Single substitutions in a nanobody directed at a PilZ domain

The surface that the nanobody comes to cover is a patch of β-strands and adjoining loops, with charged, polar and aromatic side chains, on a PilZ domain-containing protein from an Acidobacteriota bacterium. All structures and effects on binding described here come from computational prediction, not from experiment.

The target sequence is: MTAPAPKRSSRSRRRFPRYQLDIRIVVHVFRAGVNSTVWGRSTVIGQEGIGGTLTGDLEVGEVVGLEFTLPLSRQPTKLRAIVRYKNGFQYGLEFLAMDAMQREAIRRACGILPLSS

The starting nanobody is: EVQLVESGGGLVRAGGSLRLSCAASLRTSSSRIRNRGWFRQDPGKEREFVAAINWRDGNPSYPDSVKGRFTISKDNARNAVYLQMNNLKPEDTAVYYCAVKAIDEEGGRKANYWGQGTQVTVSS

In silico complex, binder last:
């Protein structure tokens, strides 16, 4: 990815803004009783999801474990996410079932990050 | 399945240029290369995305760290992908891996394939 796109296509609607974030992400995949790990780096984050590039192949609709360490956090954020978007090596993942501490950590990080527009 | 061979790595001074090449060979006639890209890896770290080109619309993508300096291109007739790297910096030092997503049209199977890697070293 060169620069964050100013926005998605004219057909896209977002409920929450996205922010630029370049951090390591780890994706834990469980298929057919086998655990595996996919690595990547984020490009954007928002209140409801994270986007980035991954070294493995995931399918849209797949539920995965997701791990990353946010700015202003000392501990990794670990949560489930669902693959909503895939374009080549780029993926968009929507966060699932966040607790209040996880929501707050994301909100705090977004408060200090540049908007992706 | 797909085999990938990178070439073009080496030692270059900061500010210099290198051009990486990746040749793909398909093992079966039902296999098709979809997305082509480059990743790089520092020792002890995970592979980092560098560039990709979308098979459908041909649009390239890059992270901010290489934007304006690196250019990905492809040659469909030769099943090749290239990475032109200009204004190289010491932090670009890494093993560079060619990556493709390929699909077997008969089986619908999709997989990522990787080359062996080529070393790029940028000295100050």
């Amino acid at each position: 990815m060169t620069a964050p796109a100013p926005k998605r296509s004219s057909r896209s609607r977002r409920r929450f803004p996205r922010y630029q974030l370049d951090i390591r992400i780890v994706v834990h995949v469980f298929r057919a009783g086998v655990n595996s790990t996919v690595w990547g780096r984020s490009t954007v984050i928002g209140q409801e999801g994270i986007g980035g590039t991954l070294t493995g192949d995931l399918e849209v609709g797949e539920v995965v474990g997701l791990e990353f360490t946010l700015p202003l956090s000392r501990q990794p954020t670990k949560l489930r996410a669902i693959v909503r978007y895939k374009n080549g090596f780029q993926y968009g993942l929507e966060f699932l079932a966040m607790d209040a501490m996880q929501r707050e950590a994301i909100r705090r990080a977004c408060g200090i990050l540049p908007l992706s527009s | 399945e797909v085999q990938l061979v990178e070439s073009g790595g080496g030692l270059v001074r900061a500010g210099g240029s290198l051009r990486l090449s990746c040749a793909a060979s398909l093992r079966t006639s039902s296999s098709r290369i979809r997305n082509r890209g480059w990743f790089r890896q520092d020792p002890g770290k995970e592979r980092e995305f560098v560039a990709a080109i979308n098979w459908r619309d041909g649009n390239p993508s890059y992270p901010d760290s290489v934007k304006g300096r690196f250019t990905i291109s492809k040659d469909n007739a030769r099943n090749a992908v290239y990475l032109q790297m200009n204004n190289l910096k010491p932090e670009d030092t890494a093993v560079y891996y060619c990556a493709v997503k390929a699909i077997d049209e008969e089986g619908g199977r999709k997989a990522n394939y990787w080359g062996q890697g080529t070393q790029v070293t940028v000295s100050s």

Residues are numbered sequentially along each chain, without an antibody numbering scheme. Each candidate makes one substitution in the parent, the best design up to that point.

The first candidate, G37R, replaces a glycine in the nanobody's CDR1. Its contacts are unknown, because the starting design cannot be placed reliably on the target. The predicted effect is negative. The placement stays uncertain, so no interaction can be blamed.

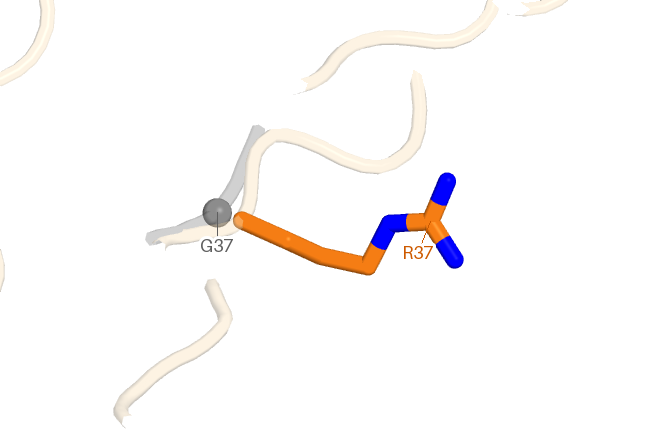
G37R, with the old binder laid onto the new pose and no target residue near enough to draw; close-ups show the old side chain in gray, the new in orange and target residues in blue. These views use one predicted model apiece and draw its polar contacts as dashes; some don't hold up in repeat predictions, and the text doesn't count them.

A52L enlarges a CDR2 alanine whose partners are likewise undefined. This candidate is inferior by the score. It too lacks a dependable pose from which to read a cause.

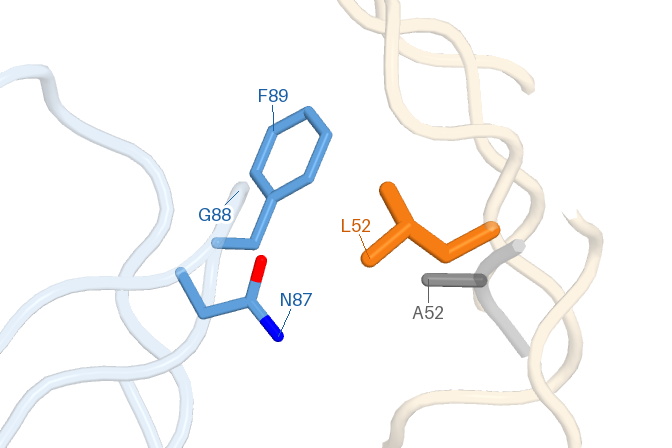
A52L with target residues Asn87, Gly88 and Phe89.

In CDR3, A111K exchanges another alanine of unknown contacts for lysine. The predicted effect is positive, and the candidate becomes the parent. The nanobody now adopts an interpretable pose, yet Lys111 makes no lasting contact with the target. Any benefit is presumably indirect, perhaps through the conformation of the loop.

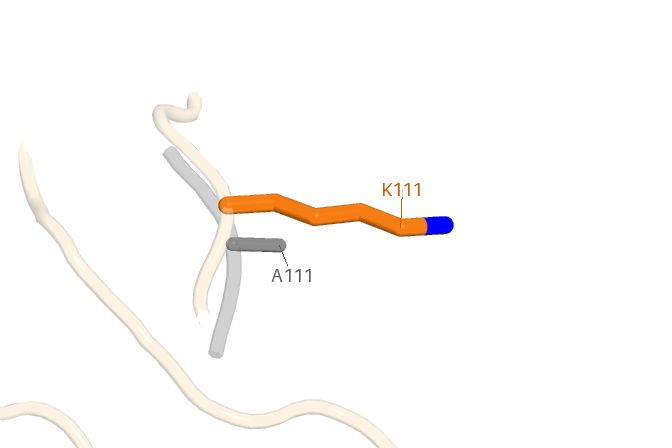
A111K, with no target residue near enough to draw.

A52F acts on an alanine that, in the new parent, rests against the target's Phe89. By the score it is greatly inferior, and the pose becomes unreliable. Since leucine also fared poorly, there is probably room here for little more than a methyl group.

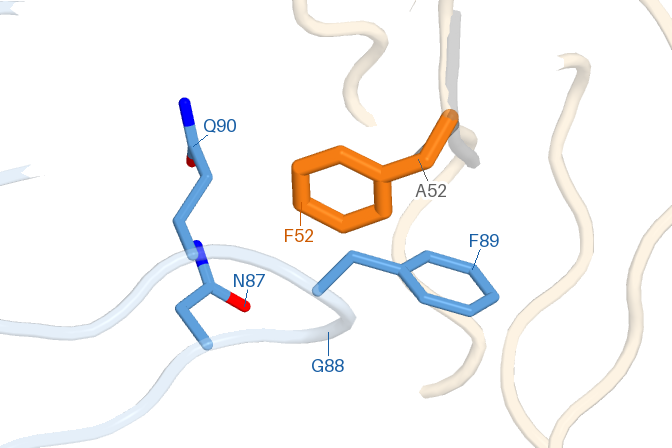
A52F with target residues Asn87, Gly88, Phe89 and Gln90.

G37F puts an aromatic ring on the glycine, which only grazes target Phe89. The predicted effect is strongly negative. No trustworthy pose remains, suggesting that the ring crowds the site or disturbs the nanobody's backbone.

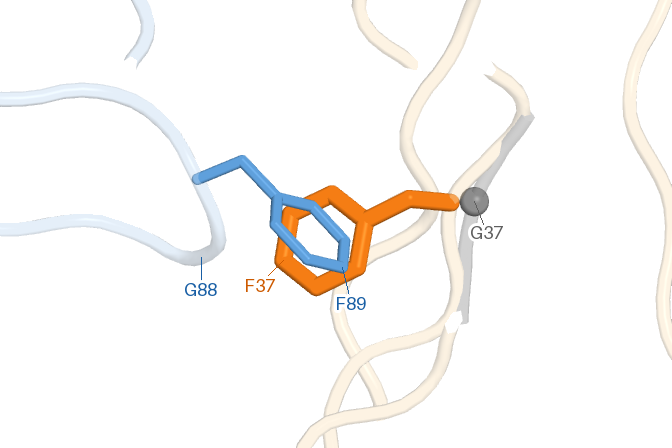
G37F laid onto the earlier design's pose, with target residues Gly88 and Phe89.

K110T replaces a CDR3 lysine that lies against target Asp57 and close to the like charge of target Lys86. The candidate is superior by the score and is carried forward. Thr110 hydrogen-bonds to both residues. Elsewhere in the nanobody, Arg109 settles against target Glu59, Asn112 loses its packing on target Gly56, and Lys101 approaches the positive charge of Lys86. The gain plausibly comes from trading a repulsive charge for a compact hydroxyl, which can both donate and accept hydrogen bonds.

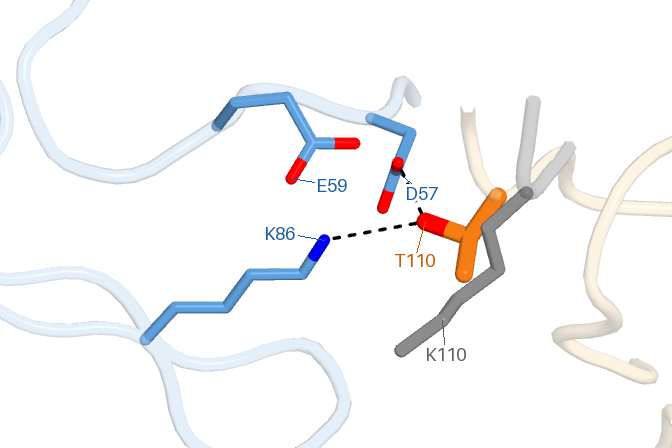
K110T with target residues Asp57, Glu59 and Lys86.

Two positions along, N112T changes an asparagine that hydrogen-bonds to the backbone of target Thr55 and packs against Phe89. The predicted effect is positive, making this the new parent. Thr112 instead forms hydrogen bonds to target Asp57, one through its backbone, and the nanobody's Lys101 no longer sits near Lys86. A firmer hold on Asp57 and less repulsion may both contribute.

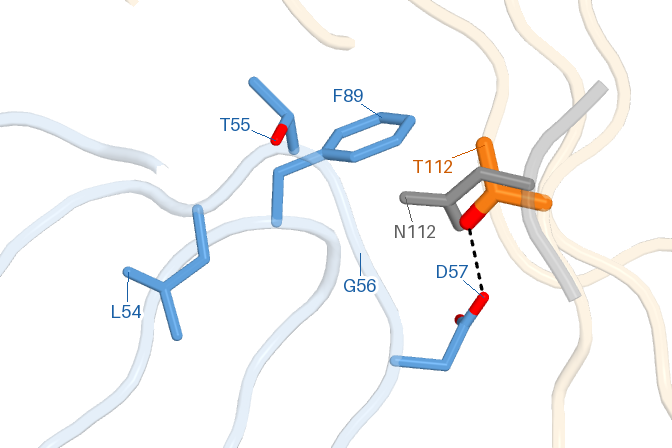
N112T with target residues Leu54, Thr55, Gly56, Asp57 and Phe89.

K111Y revisits Lys111, which now brushes target Asp57. It is inferior by the score. Tyrosine makes the same marginal contact, so the contacts do not explain the result, although a positive charge may suit this acidic neighborhood better than either alanine or tyrosine.

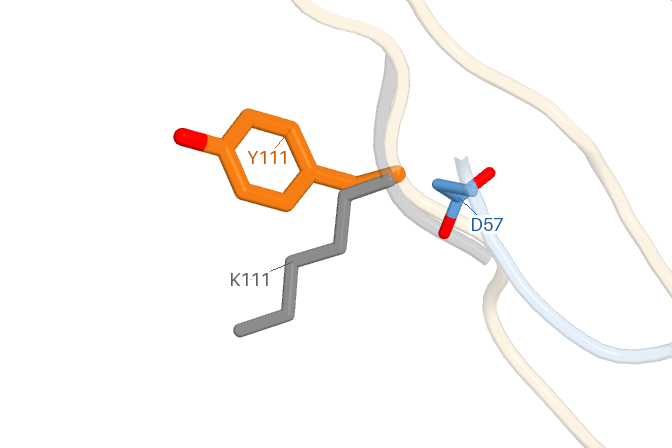
K111Y with target residue Asp57.

S31L alters a CDR1 serine that has no persistent partner on the target. The predicted effect is neutral, and the parent stands. Leucine finds no partner either. The hydrogen bond from nanobody Thr110 to target Asp57 disappears without evident cost.

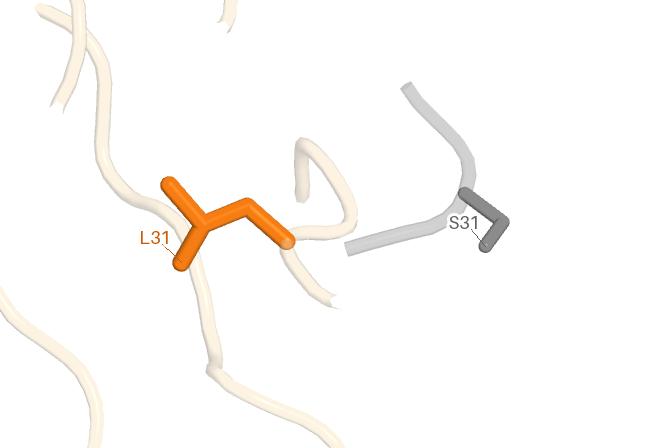
S31L, with the old binder laid onto the new pose and no target residue near enough to draw.

R36M removes the charge from a CDR1 residue in glancing contact with target Phe89. The score leaves it about level with the parent, which is retained. Methionine touches Phe89 just as lightly. Nanobody Lys101 gains a hydrogen bond to the backbone of target Gly56, while Glu46 loses its salt bridge to target Arg24 and Thr110 its bonds to Asp57 and Glu59. These changes may offset one another, or may individually matter little.

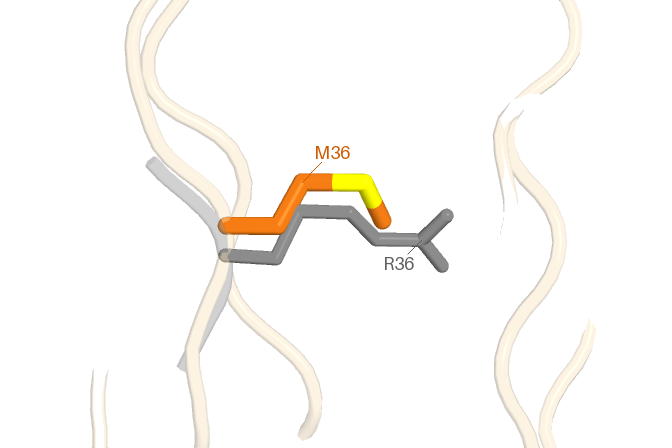
R36M, with no target residue near enough to draw.

T110I replaces the threonine that, in the parent, hydrogen-bonds to target Asp57 and Lys86 and, through its backbone, to Glu59. Here the predicted effect is negative. Isoleucine keeps only a faint contact with Asp57, and nanobody Arg109 no longer packs on Glu59. Both side chains are β-branched, so shape alone seems insufficient and the hydroxyl probably matters.

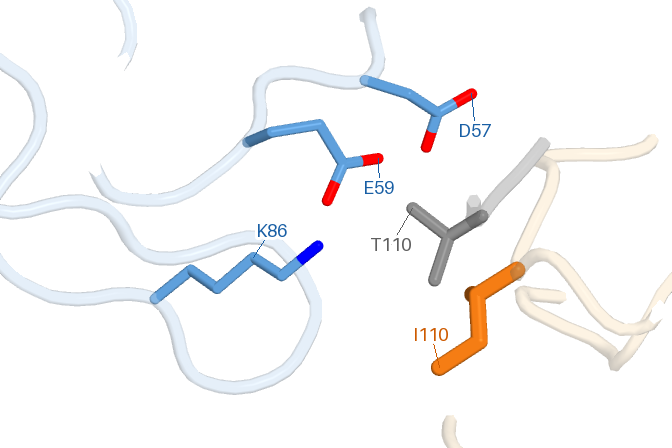
T110I with target residues Asp57, Glu59 and Lys86.

T110Y offers the same three partners a hydroxyl mounted on an aromatic ring. This candidate is far inferior by the score. Tyr110 merely skims Asp57 and Lys86, and a new hydrogen bond from nanobody Asn54 to target Asn87 does not compensate. The ring likely carries the hydroxyl too far from the backbone to serve this site.

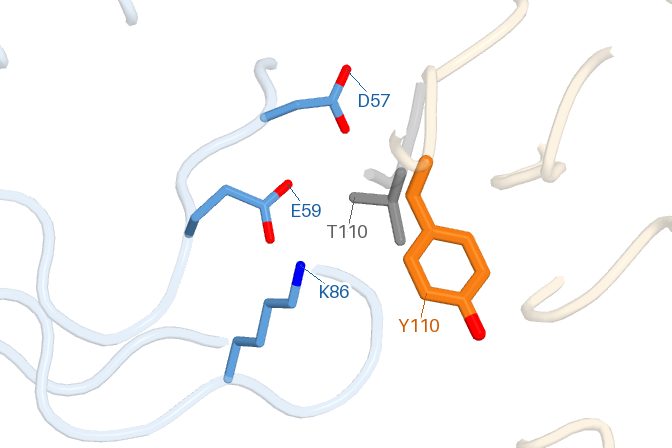
T110Y with target residues Asp57, Glu59 and Lys86.

G37N introduces a modest polar side chain at the glycine on the fringe of target Phe89. The predicted effect is strongly negative, and the model can no longer place the nanobody with confidence. With charged, aromatic and polar replacements all disfavored, the position appears to need glycine's small size or its backbone freedom.

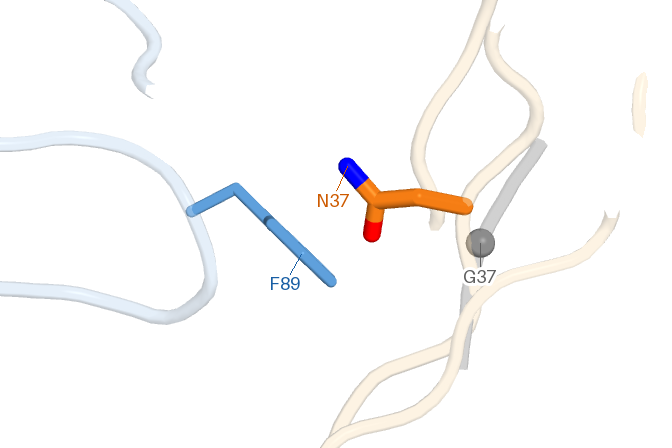
G37N with target residue Phe89.

D104N neutralizes a CDR3 aspartate that makes no consistent contact with the target. The score is essentially unchanged, as is the choice of parent. Asparagine also stays out of the interface, so this charge seems unimportant.

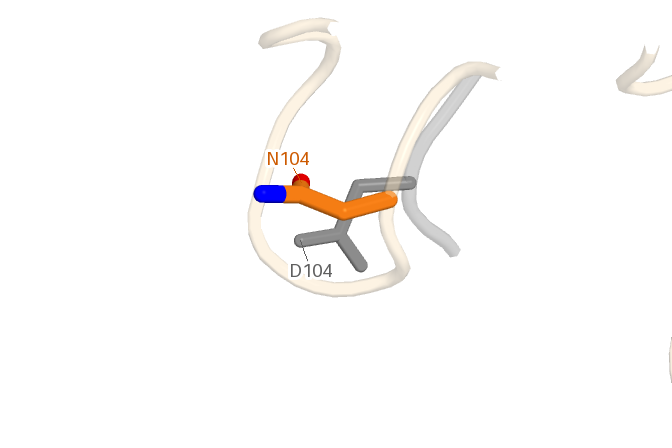
D104N, with no target residue near enough to draw.

T110H places an imidazole where threonine links target Asp57, Glu59 and Lys86. The predicted effect is negative. Histidine packs against Lys86 and hydrogen-bonds to it, but the bonds to both acidic residues are gone. The larger polar group apparently satisfies only one side of the site.

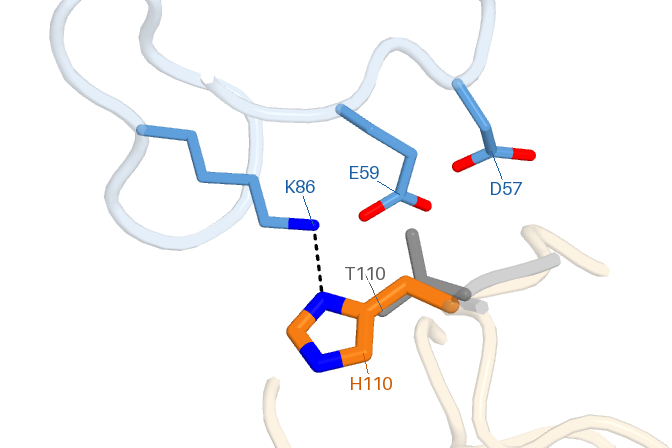
T110H with target residues Asp57, Glu59 and Lys86.

A99P changes an alanine at the base of CDR3 that sits against target Phe89. The predicted effect is negligible, and the substitution is not adopted. Proline preserves the packing, suggesting that either compact nonpolar residue will serve.

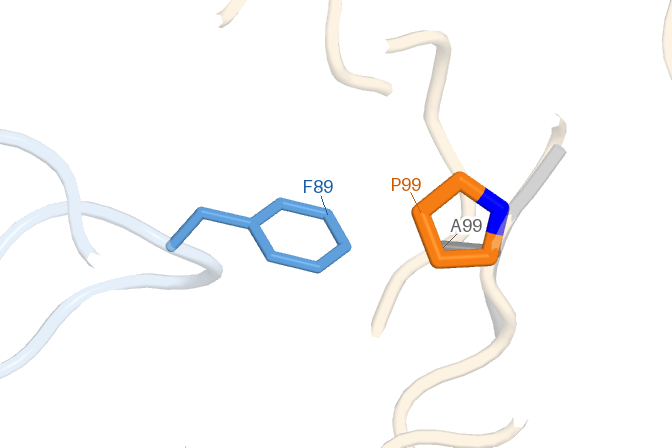
A99P with target residue Phe89.

The best design overall is therefore K110T/A111K/N112T. It is far superior to the start by the score, although its predicted interface is only moderately confident.

Its sequence is: EVQLVESGGGLVRAGGSLRLSCAASLRTSSSRIRNRGWFRQDPGKEREFVAAINWRDGNPSYPDSVKGRFTISKDNARNAVYLQMNNLKPEDTAVYYCAVKAIDEEGGRTKTYWGQGTQVTVSS

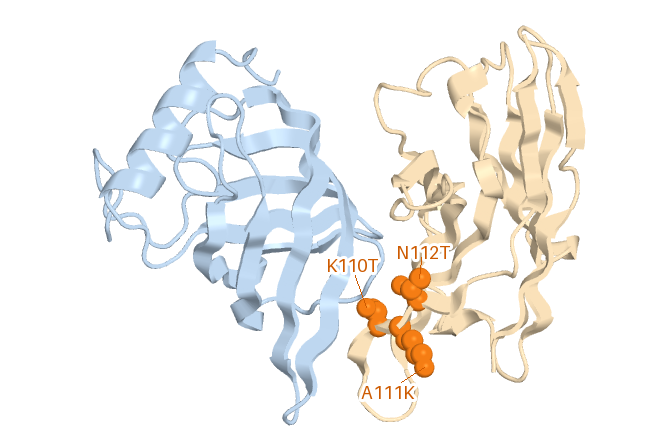
The final complex, with the target in pale blue, the nanobody in pale orange and the side chains that differ from the start as orange spheres.

The predictions favor a binder that encloses the target's Phe89 and engages the charged cluster beside it. Nanobody Phe39, Ala52, Ala99 and Lys101 surround Phe89, and Lys101 also forms a salt bridge with target Asp57 and a hydrogen bond to Tyr91. Further modelled support comes from nanobody Phe39 and Trp114 on target Thr55, Phe49 on Thr53, and Asn35 on Gly88, and from salt bridges joining nanobody Glu46 to target Arg24 and Arg109 to Glu62. Of the positions in this group, only 52 and 99 were varied.

Near Phe89, the predictions favor keeping the nanobody compact, with glycine at 37, alanine at 52, and alanine or proline at 99. Facing Asp57, Glu59 and Lys86, they favor a short hydroxyl side chain at 110, with threonine at 112 and lysine at 111. Positions 31, 36 and 104 tolerate the substitutions tried. They disfavor added bulk at 37 or 52, a positive charge at 110 beside target Lys86, and nonpolar or ring-bearing replacements for Thr110.